# Side-chain swaps in a nanobody directed at a DUF3293 protein

The target was a DUF3293 domain-containing protein from Verrucomicrobiota.

Target sequence: MDDAELKLFASTVFLGEPLPANWPASFVIINAWETTGETWPLERNQAADEALRQALERVGLRHHRVTGASPDLVHQEPSWAVDMSKESADELADHFLQVAFFAVEQGTLFVVPTGLPEAAVPLGPWSDRLR

Starting nanobody, numbered sequentially along the chain: QVQLVESGGGLVQAGGSLRLACIASGRDFSKYTMAWFRQAPGKEREFVAAIVSWKNLTYYGESVKGRFTISRDNAKNTVYLQMNRLKPEDTAVYFCAAGSPVIIDLDDPDEYDFWGQGTQVTVSS

Co-folded model of the target and the binder:
């Protein structure tokens, strides 16, 4: 993941309904939307998002809708908050062609490069990114 | 040279079982979606089963669900189809296919880039 990609992820804000009150303190945020640097038709993006949701249901992973967005809210990508470890999420992100994903650990947001979960970069309080 | 080669087809009586194998060569398919399709004479190619790379999740066509089991052995670059309680309606040429790791329309033949030559399965009454 290069510096320009990191800056895009580092600026992300999150939209949607609040997470349930009993949600885990450690979780990940993953999407299946078009990989960084590509543009897909809307129908392909929607099918990939649905495939991700179905995969999470099949393995019994708790998930909740969240949408990642640019700070001006113009670019938005439907995503999922998922009760899983970043090591397990690494395999899933790779499967869905994502160059990075997010982790929240004890209230701190991280960007996690796919393939290098030990290289996660802290982005500050998760609560500061909610809109 | 990429090849998918099916084996294990043959003649079996209704209620019997067969196990198909598809051996891949020329490329490692462990991260690919692998599938079985079948085609009876005069009919369109029908989705039978698929197995994806993540968690080896399996998917089945309605007509075979509960009777057929797809599995894979990545060390041997091989995918299997265990077919139990066979019916005359299962008579067809069975094809192995490989496609993109992304899970989108698994039952669409156009999603698959590599195909085997097929193996005949005939189920007699």
């Amino acid at each position: 993941m290069d510096d320009a990609e990191l800056k895009l992820f580092a600026s992300t804000v999150f939209l949607g309904e609040p997470l349930p009150a009993n949600w885990p303190a450690s979780f990940v945020i993953i999407n299946a939307w078009e990989t960084t640097g590509e543009t897909w038709p809307l129908e392909r993006n929607q099918a990939a998002d649905e495939a991700l949701r179905q995969a999470l249901e099949r393995v019994g992973l708790r998930h909740h809708r969240v949408t990642g967005a640019s700070p001006d809210l113009v670019h938005q990508e439907p995503s999922w908050a998922v009760d899983m470890s970043k090591e397990s999420a690494d395999e899933l992100a790779d499967h869905f062609l994502q160059v990075a994903f997010f982790a929240v650990e004890q209230g701190t947001l991280f960007v996690v490069p796919t393939g290098l979960p030990e290289a996660a970069v802290p982005l500050g309080p998760w609560s500061d990114r909610l809109r | 040279q990429v090849q998918l080669v099916e084996s294990g087809g043959g003649l079996v009586q209704a209620g019997g079982s067969l196990r198909l194998a598809c051996i891949a060569s020329g490329r490692d398919f462990s991260k690919y979606t692998m599938a079985w399709f079948r085609q009876a004479p005069g009919k369109e190619r029908e989705f039978v089963a698929a197995i994806v790379s993540w968690k080896n999740l399996t998917y089945y066509g309605e007509s075979v669900k509960g009777r057929f089991t797809i599995s894979r052995d990545n060390a041997k670059n091989t995918v299997y189809l265990q077919m139990n309680r066979l019916k005359p309606e299962d008579t067809a040429v069975y094809f192995c296919a490989a496609g993109s790791p992304v899970i989108i329309d698994l039952d669409d033949p156009d999603e698959y880039d590599f195909w085997g030559q097929g193996t005949q399965v005939t189920v007699s009454s």

All structures and effects described here were predicted by a model, and none was checked by experiment.

## Trial 1: T58D

The CDR2 swap T58D increased predicted affinity. Binder Thr58 had formed a backbone hydrogen bond with target Arg58. Aspartate kept that bond and added a salt bridge to the same arginine, and this pairing of opposite charges probably accounted for the gain. The variant became the template, the best design so far and the basis for further swaps.

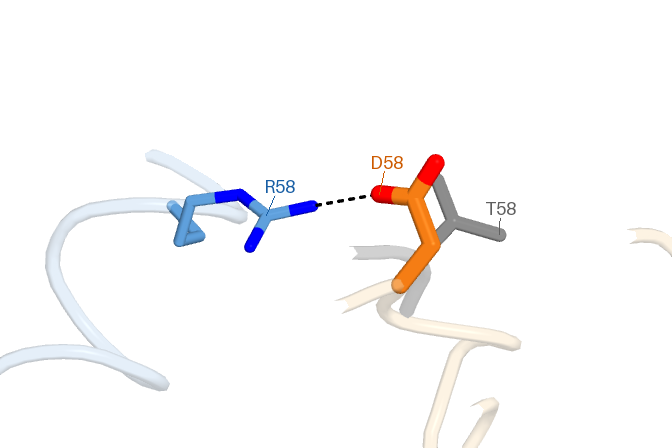
T58D beside target Arg58, with the old side chain in gray, the new one in orange and the target in blue. Throughout, dashed lines are the polar contacts of just the one model drawn; the text goes by what most predictions agree on, which may be fewer bonds.

## Trial 2: D58S and Y59F

Together, D58S and Y59F were predicted to destabilize the complex severely. Serine removed the charge that paired with target Arg58, and phenylalanine removed the hydroxyl of binder Tyr59, which had only grazed that arginine. The variant could not be placed reliably. Since neutral Thr58 had supported an interface, the lost charge alone seemed an insufficient explanation.

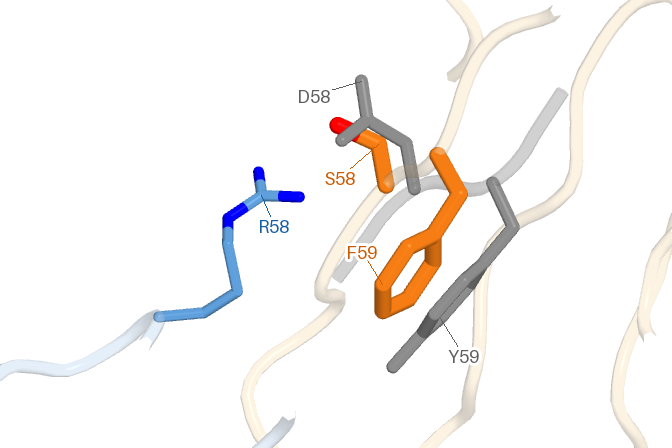
D58S and Y59F near target Arg58.

## Trial 3: L57G

The predicted effect of L57G was strongly negative. Binder Leu57 had rested against Ala55 and Arg58 on a target helix, whereas the glycine variant had no dependable binding geometry. Glycine removes the nonpolar side chain and loosens the backbone, either of which could have unsettled CDR2.

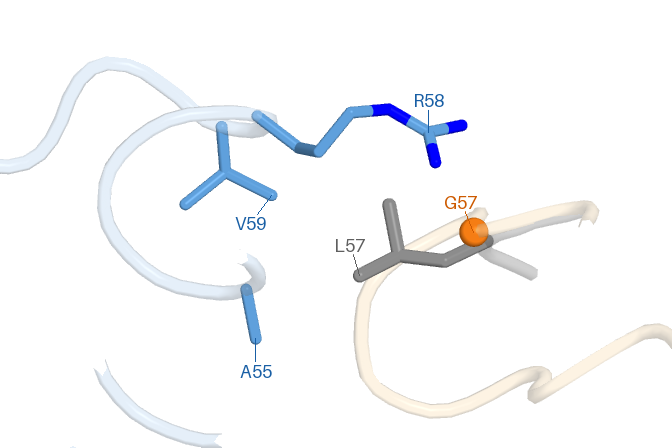
L57G superimposed on the template pose, with target Ala55, Arg58 and Val59.

## Trial 4: T33R and Y59N

The variant carrying T33R and Y59N was inferior by the score. In CDR1, Arg33 gained a hydrogen bond to target His95, while binder Asn59 lost the tyrosine's faint contact with target Arg58. The nanobody shifted, bringing its Lys31 to target Glu38 and its Ser53 to target Asp94. Meanwhile, its Lys55 left target Val59, and its Leu57 left target Ala55 and Arg58. The new, mostly polar contacts apparently did not repay the lost packing.

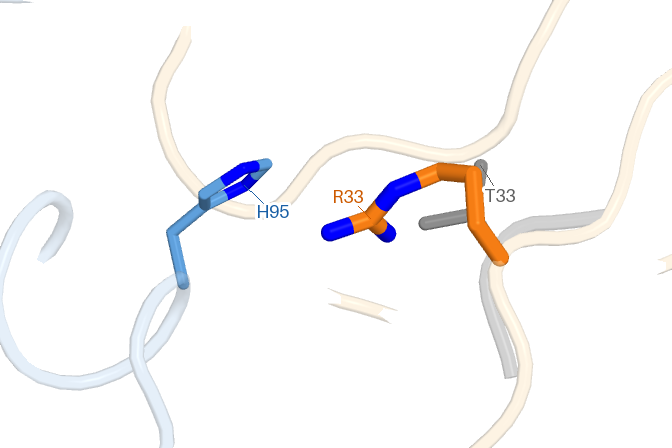
T33R and target His95, with the old binder superimposed on the new pose.

## Trial 5: L57M and V102F

Predicted affinity decreased sharply with L57M and V102F. In the template, Leu57 lay against target Ala55 and Arg58, and CDR3 Val102 against target Leu97. Both replacements were hydrophobic, yet no trustworthy pose emerged. Shape may therefore have mattered at one or both sites.

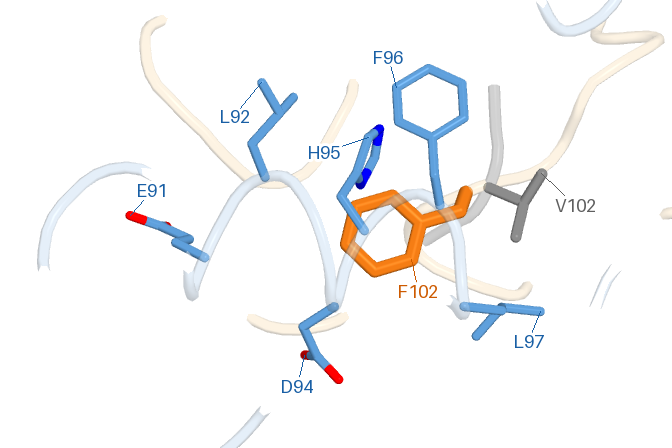
V102F overlaid on the template pose, near target residues including His95, Phe96 and Leu97.

## Trial 6: I104Y

I104Y was predicted to destabilize the complex. Binder Ile104 had contacted target Trp40 and Ala48. Tyrosine kept Ala48 and reached Arg44 and Ala47 but gave up Trp40, and binder Trp54 separated from target Leu61. The larger ring may have disturbed the fit beyond its own site.

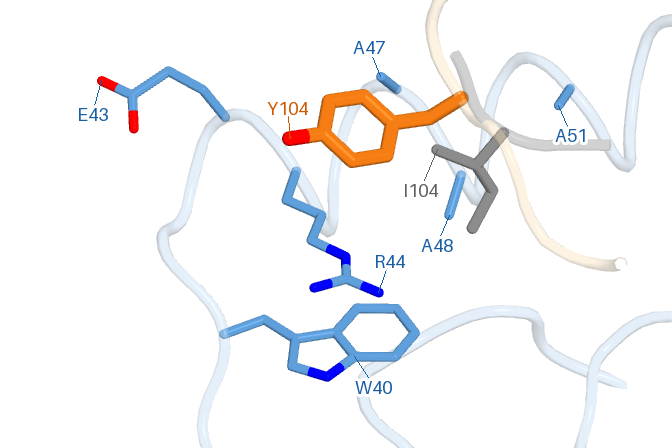
I104Y among target residues including Trp40, Arg44, Ala47 and Ala48.

## Trial 7: V102D

V102D had a negative predicted effect. Binder Asp102 remained against target Leu97, as valine had, and added a salt bridge to target Arg44. The cost of stripping water from a carboxylate beside nonpolar residues plausibly outweighed that bridge.

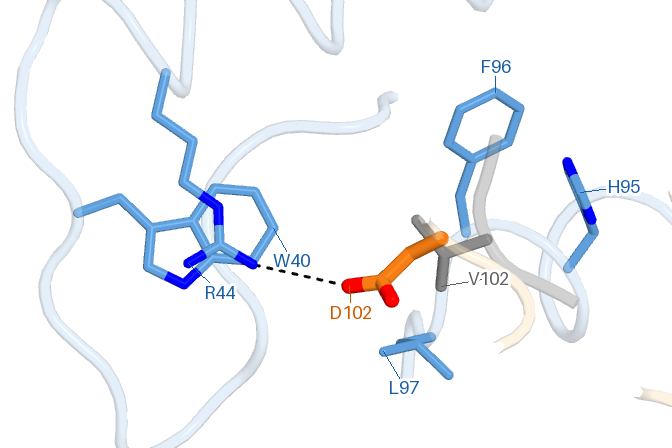
V102D with target Trp40, Arg44, His95, Phe96 and Leu97.

## Trial 8: V52I and V102L

The pair V52I and V102L was predicted to stabilize the complex. Binder Ile52 preserved the valine's contact with target His95, while Leu102 kept target Leu97 and extended to Phe96. Fuller coverage of this hydrophobic patch was a likely contributor, although neither swap was tested alone. Both joined T58D in the template.

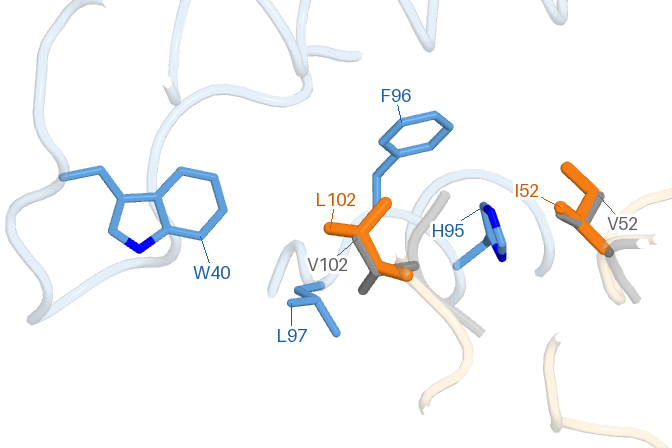
V102L and V52I with target Trp40, His95, Phe96 and Leu97.

## Trial 9: S53R and I103V

With S53R and I103V, predicted affinity increased greatly. Binder Ser53 had hydrogen-bonded to target His95, whereas the longer, cationic arginine formed a salt bridge with target Asp94. Binder position 103 had no persistent contact before or after. Elsewhere, binder Pro101 met target Leu97, binder Ile104 met target Trp40, and binder Glu111 paired with target Arg44. These changes suggested better seating of CDR3, but the gain could not be assigned to one swap. Both were carried forward.

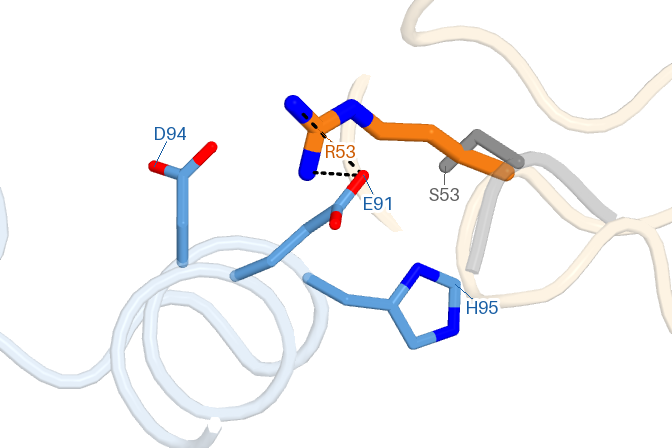
S53R with target Glu91, Asp94 and His95.

## Trial 10: W54Y and L102H

Combining W54Y with L102H gave a design far inferior to the new template by the score. Binder Trp54 had spanned target Ala55, Val59, Leu61, Glu91, Leu92 and His95; tyrosine retained only Glu91 and Leu92. Binder His102 hydrogen-bonded to the backbone of target Asp94 and His95 but lost Phe96. Nearby contacts rearranged, with binder Ile104 exchanging target Trp40 and Arg44 for Phe96. Reduced nonpolar coverage probably outweighed the added hydrogen bonds.

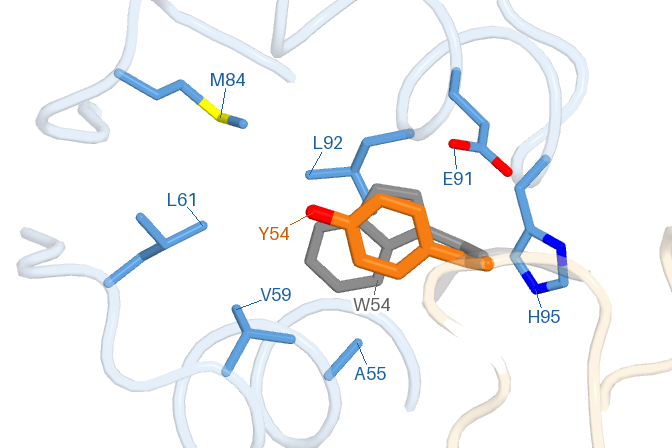
W54Y among target residues including Ala55, Val59, Leu61, Glu91, Leu92 and His95.

## Trial 11: T33S and I52T

T33S with I52T produced a large decrease in predicted affinity. Binder Ile52 had leaned on target His95, which binder Thr33 only brushed. The variant's placement was uncertain, so a smaller, more polar surface facing the histidine ring remained only a possible cause.

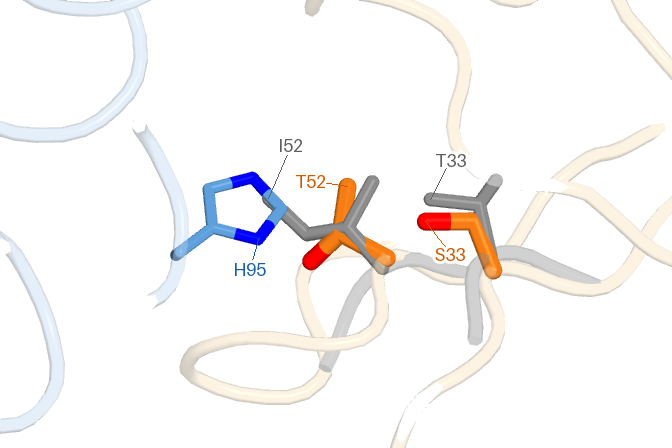
I52T and T33S superimposed on the template pose beside target His95.

## Trial 12: Y59V and L102I

Y59V and L102I were predicted to destabilize the complex greatly. Binder Val59 lost the tyrosine's light contacts with target Ala55 and Arg58. Binder Leu102 had covered target His95, Phe96 and Leu97, but isoleucine merely skimmed His95. Binder Ile104 also lost target Trp40, and binder Glu111 lost target Arg44. Branching closer to the backbone may have limited reach at position 102, though Y59V could also have contributed.

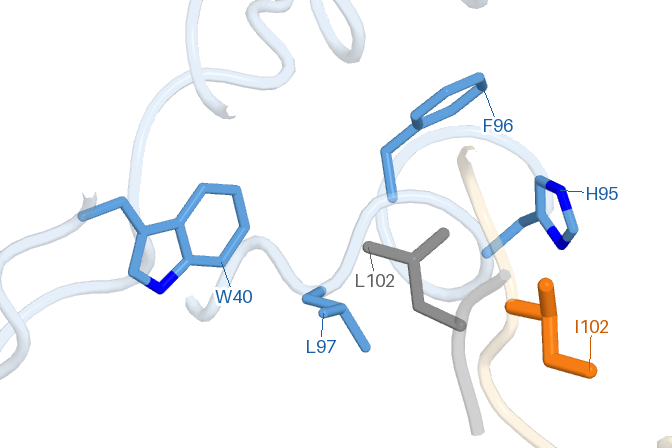
L102I with target Trp40, His95, Phe96 and Leu97.

## Trial 13: D58R and L102D

For D58R with L102D, the predicted effect was severely negative. No reliable pose was obtained, but the template suggested two liabilities. The first swap replaced the acidic partner of target Arg58 with a like charge, and the second put a carboxylate where leucine had covered target His95, Phe96 and Leu97.

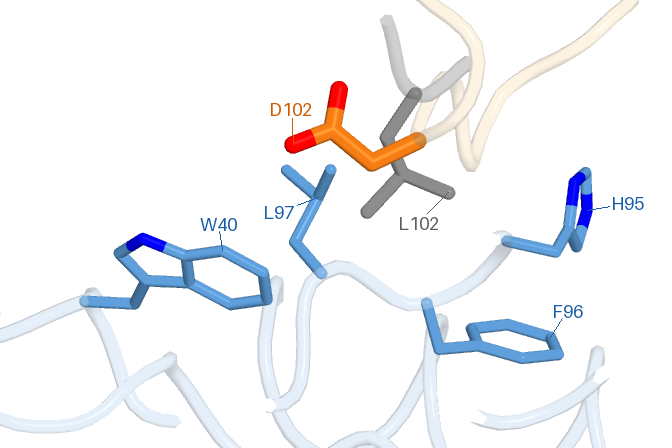
L102D overlaid on the template pose, with target Trp40, His95, Phe96 and Leu97.

## Trial 14: W54F and L57A

The W54F and L57A variant was far inferior by the score. Binder Trp54 and Leu57 had both contacted target Ala55 and Val59, with the tryptophan also reaching across to Leu92 and His95. Shrinking both side chains probably left this surface underfilled, although the model found no convincing arrangement to inspect.

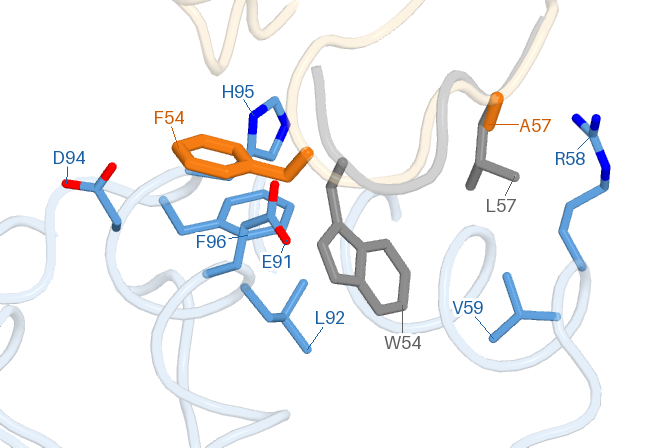
W54F and L57A overlaid on the template pose, near target residues including Arg58, Val59, Leu92 and His95.

## Trial 15: R53S and L102V

The reversions R53S and L102V decreased predicted affinity. Binder Ser53 traded the salt bridge to target Asp94 for a hydrogen bond to His95, and Val102 kept only a marginal contact with that histidine. Binder Val103 settled against target His95 and Phe96, but binder Ile104 and Glu111 lost target Trp40 and Arg44, respectively. The result supported Arg53 and Leu102 as a pair without separating their contributions.

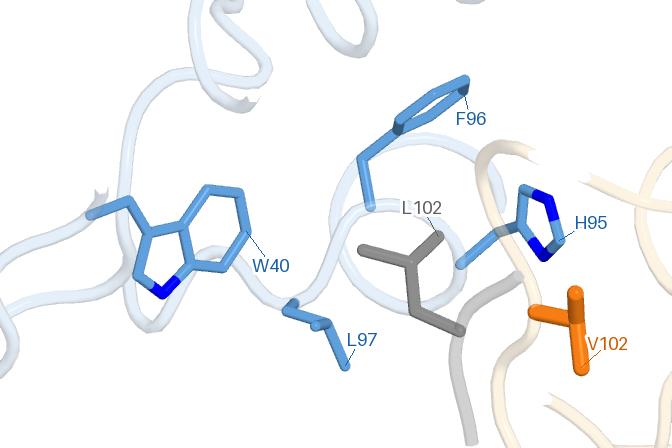
L102V with target Trp40, His95, Phe96 and Leu97.

## Trial 16: L57S and I104L

Introducing L57S and I104L was predicted to be strongly destabilizing. Binder Leu57 had covered target Ala55, Arg58 and Val59, and Ile104 had fitted against target Trp40, Arg44, Ala47 and Ala48. As with every other replacement of Leu57, the pose was poorly defined. Loss of that leucine may have sufficed, leaving the effect of I104L unknown.

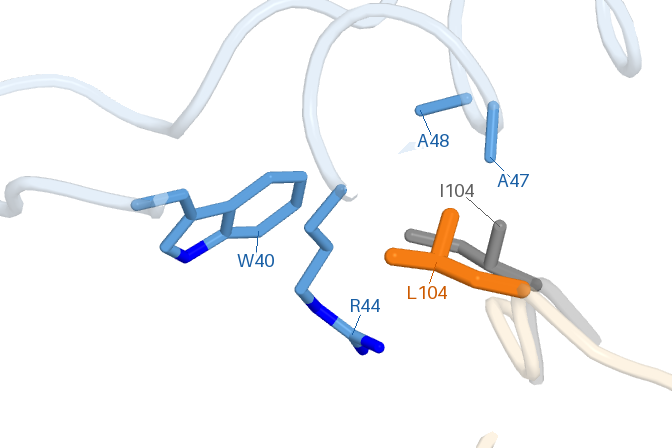
I104L superimposed on the template pose, with target Trp40, Arg44, Ala47 and Ala48.

## Trial 17: R53V and D105E

After R53V and D105E, predicted affinity decreased steeply. Valine could not reproduce the salt bridge from binder Arg53 to target Asp94, while binder Asp105 had made only a glancing contact with target Ala47. The missing bridge was a plausible factor, but without a credible pose the contacts did not explain the size of the decline.

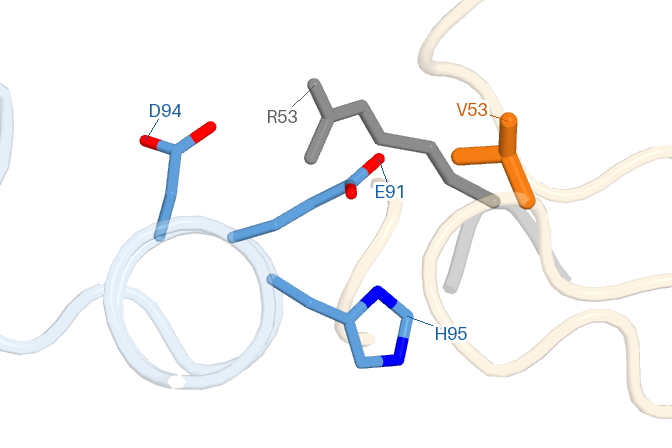
R53V overlaid on the template pose, with target Glu91, Asp94 and His95.

## Final design and target preferences

The best design came from trial 9. It carried V52I, S53R, T58D, V102L and I103V, was far superior to the start by the score, and had a confidently predicted interface.

Final sequence: QVQLVESGGGLVQAGGSLRLACIASGRDFSKYTMAWFRQAPGKEREFVAAIIRWKNLDYYGESVKGRFTISRDNAKNTVYLQMNRLKPEDTAVYFCAAGSPLVIDLDDPDEYDFWGQGTQVTVSS

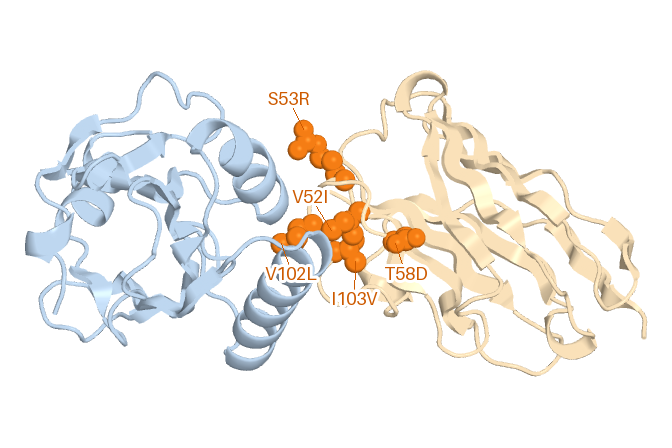
The final complex, with the target in pale blue, the binder in pale orange and side chains that differ from the start as orange spheres.

The predictions favored closely fitted hydrophobic side chains in CDR2 and CDR3. In CDR2, these were Ile52 against target His95, the broad Trp54 ring spanning target Val59 and Leu92, and Leu57 along target Ala55, Arg58 and Val59. In CDR3, they were Leu102 over target His95, Phe96 and Leu97, supported by Pro101, and Ile104 beside target Trp40 and Ala48. Complementary charges completed the interface: binder Arg53, Asp58 and Glu111 paired with target Asp94, Arg58 and Arg44, respectively.

Single swaps argued against glycine at binder position 57, aspartate at 102 and tyrosine at 104. Paired swaps argued, less specifically, against smaller rings at 54, a polar residue at 52, replacement of Tyr59, and loss of the charges at 53 and 58. Overall, the predictions favored added polar contacts only when the hydrophobic side chains and their packing were preserved.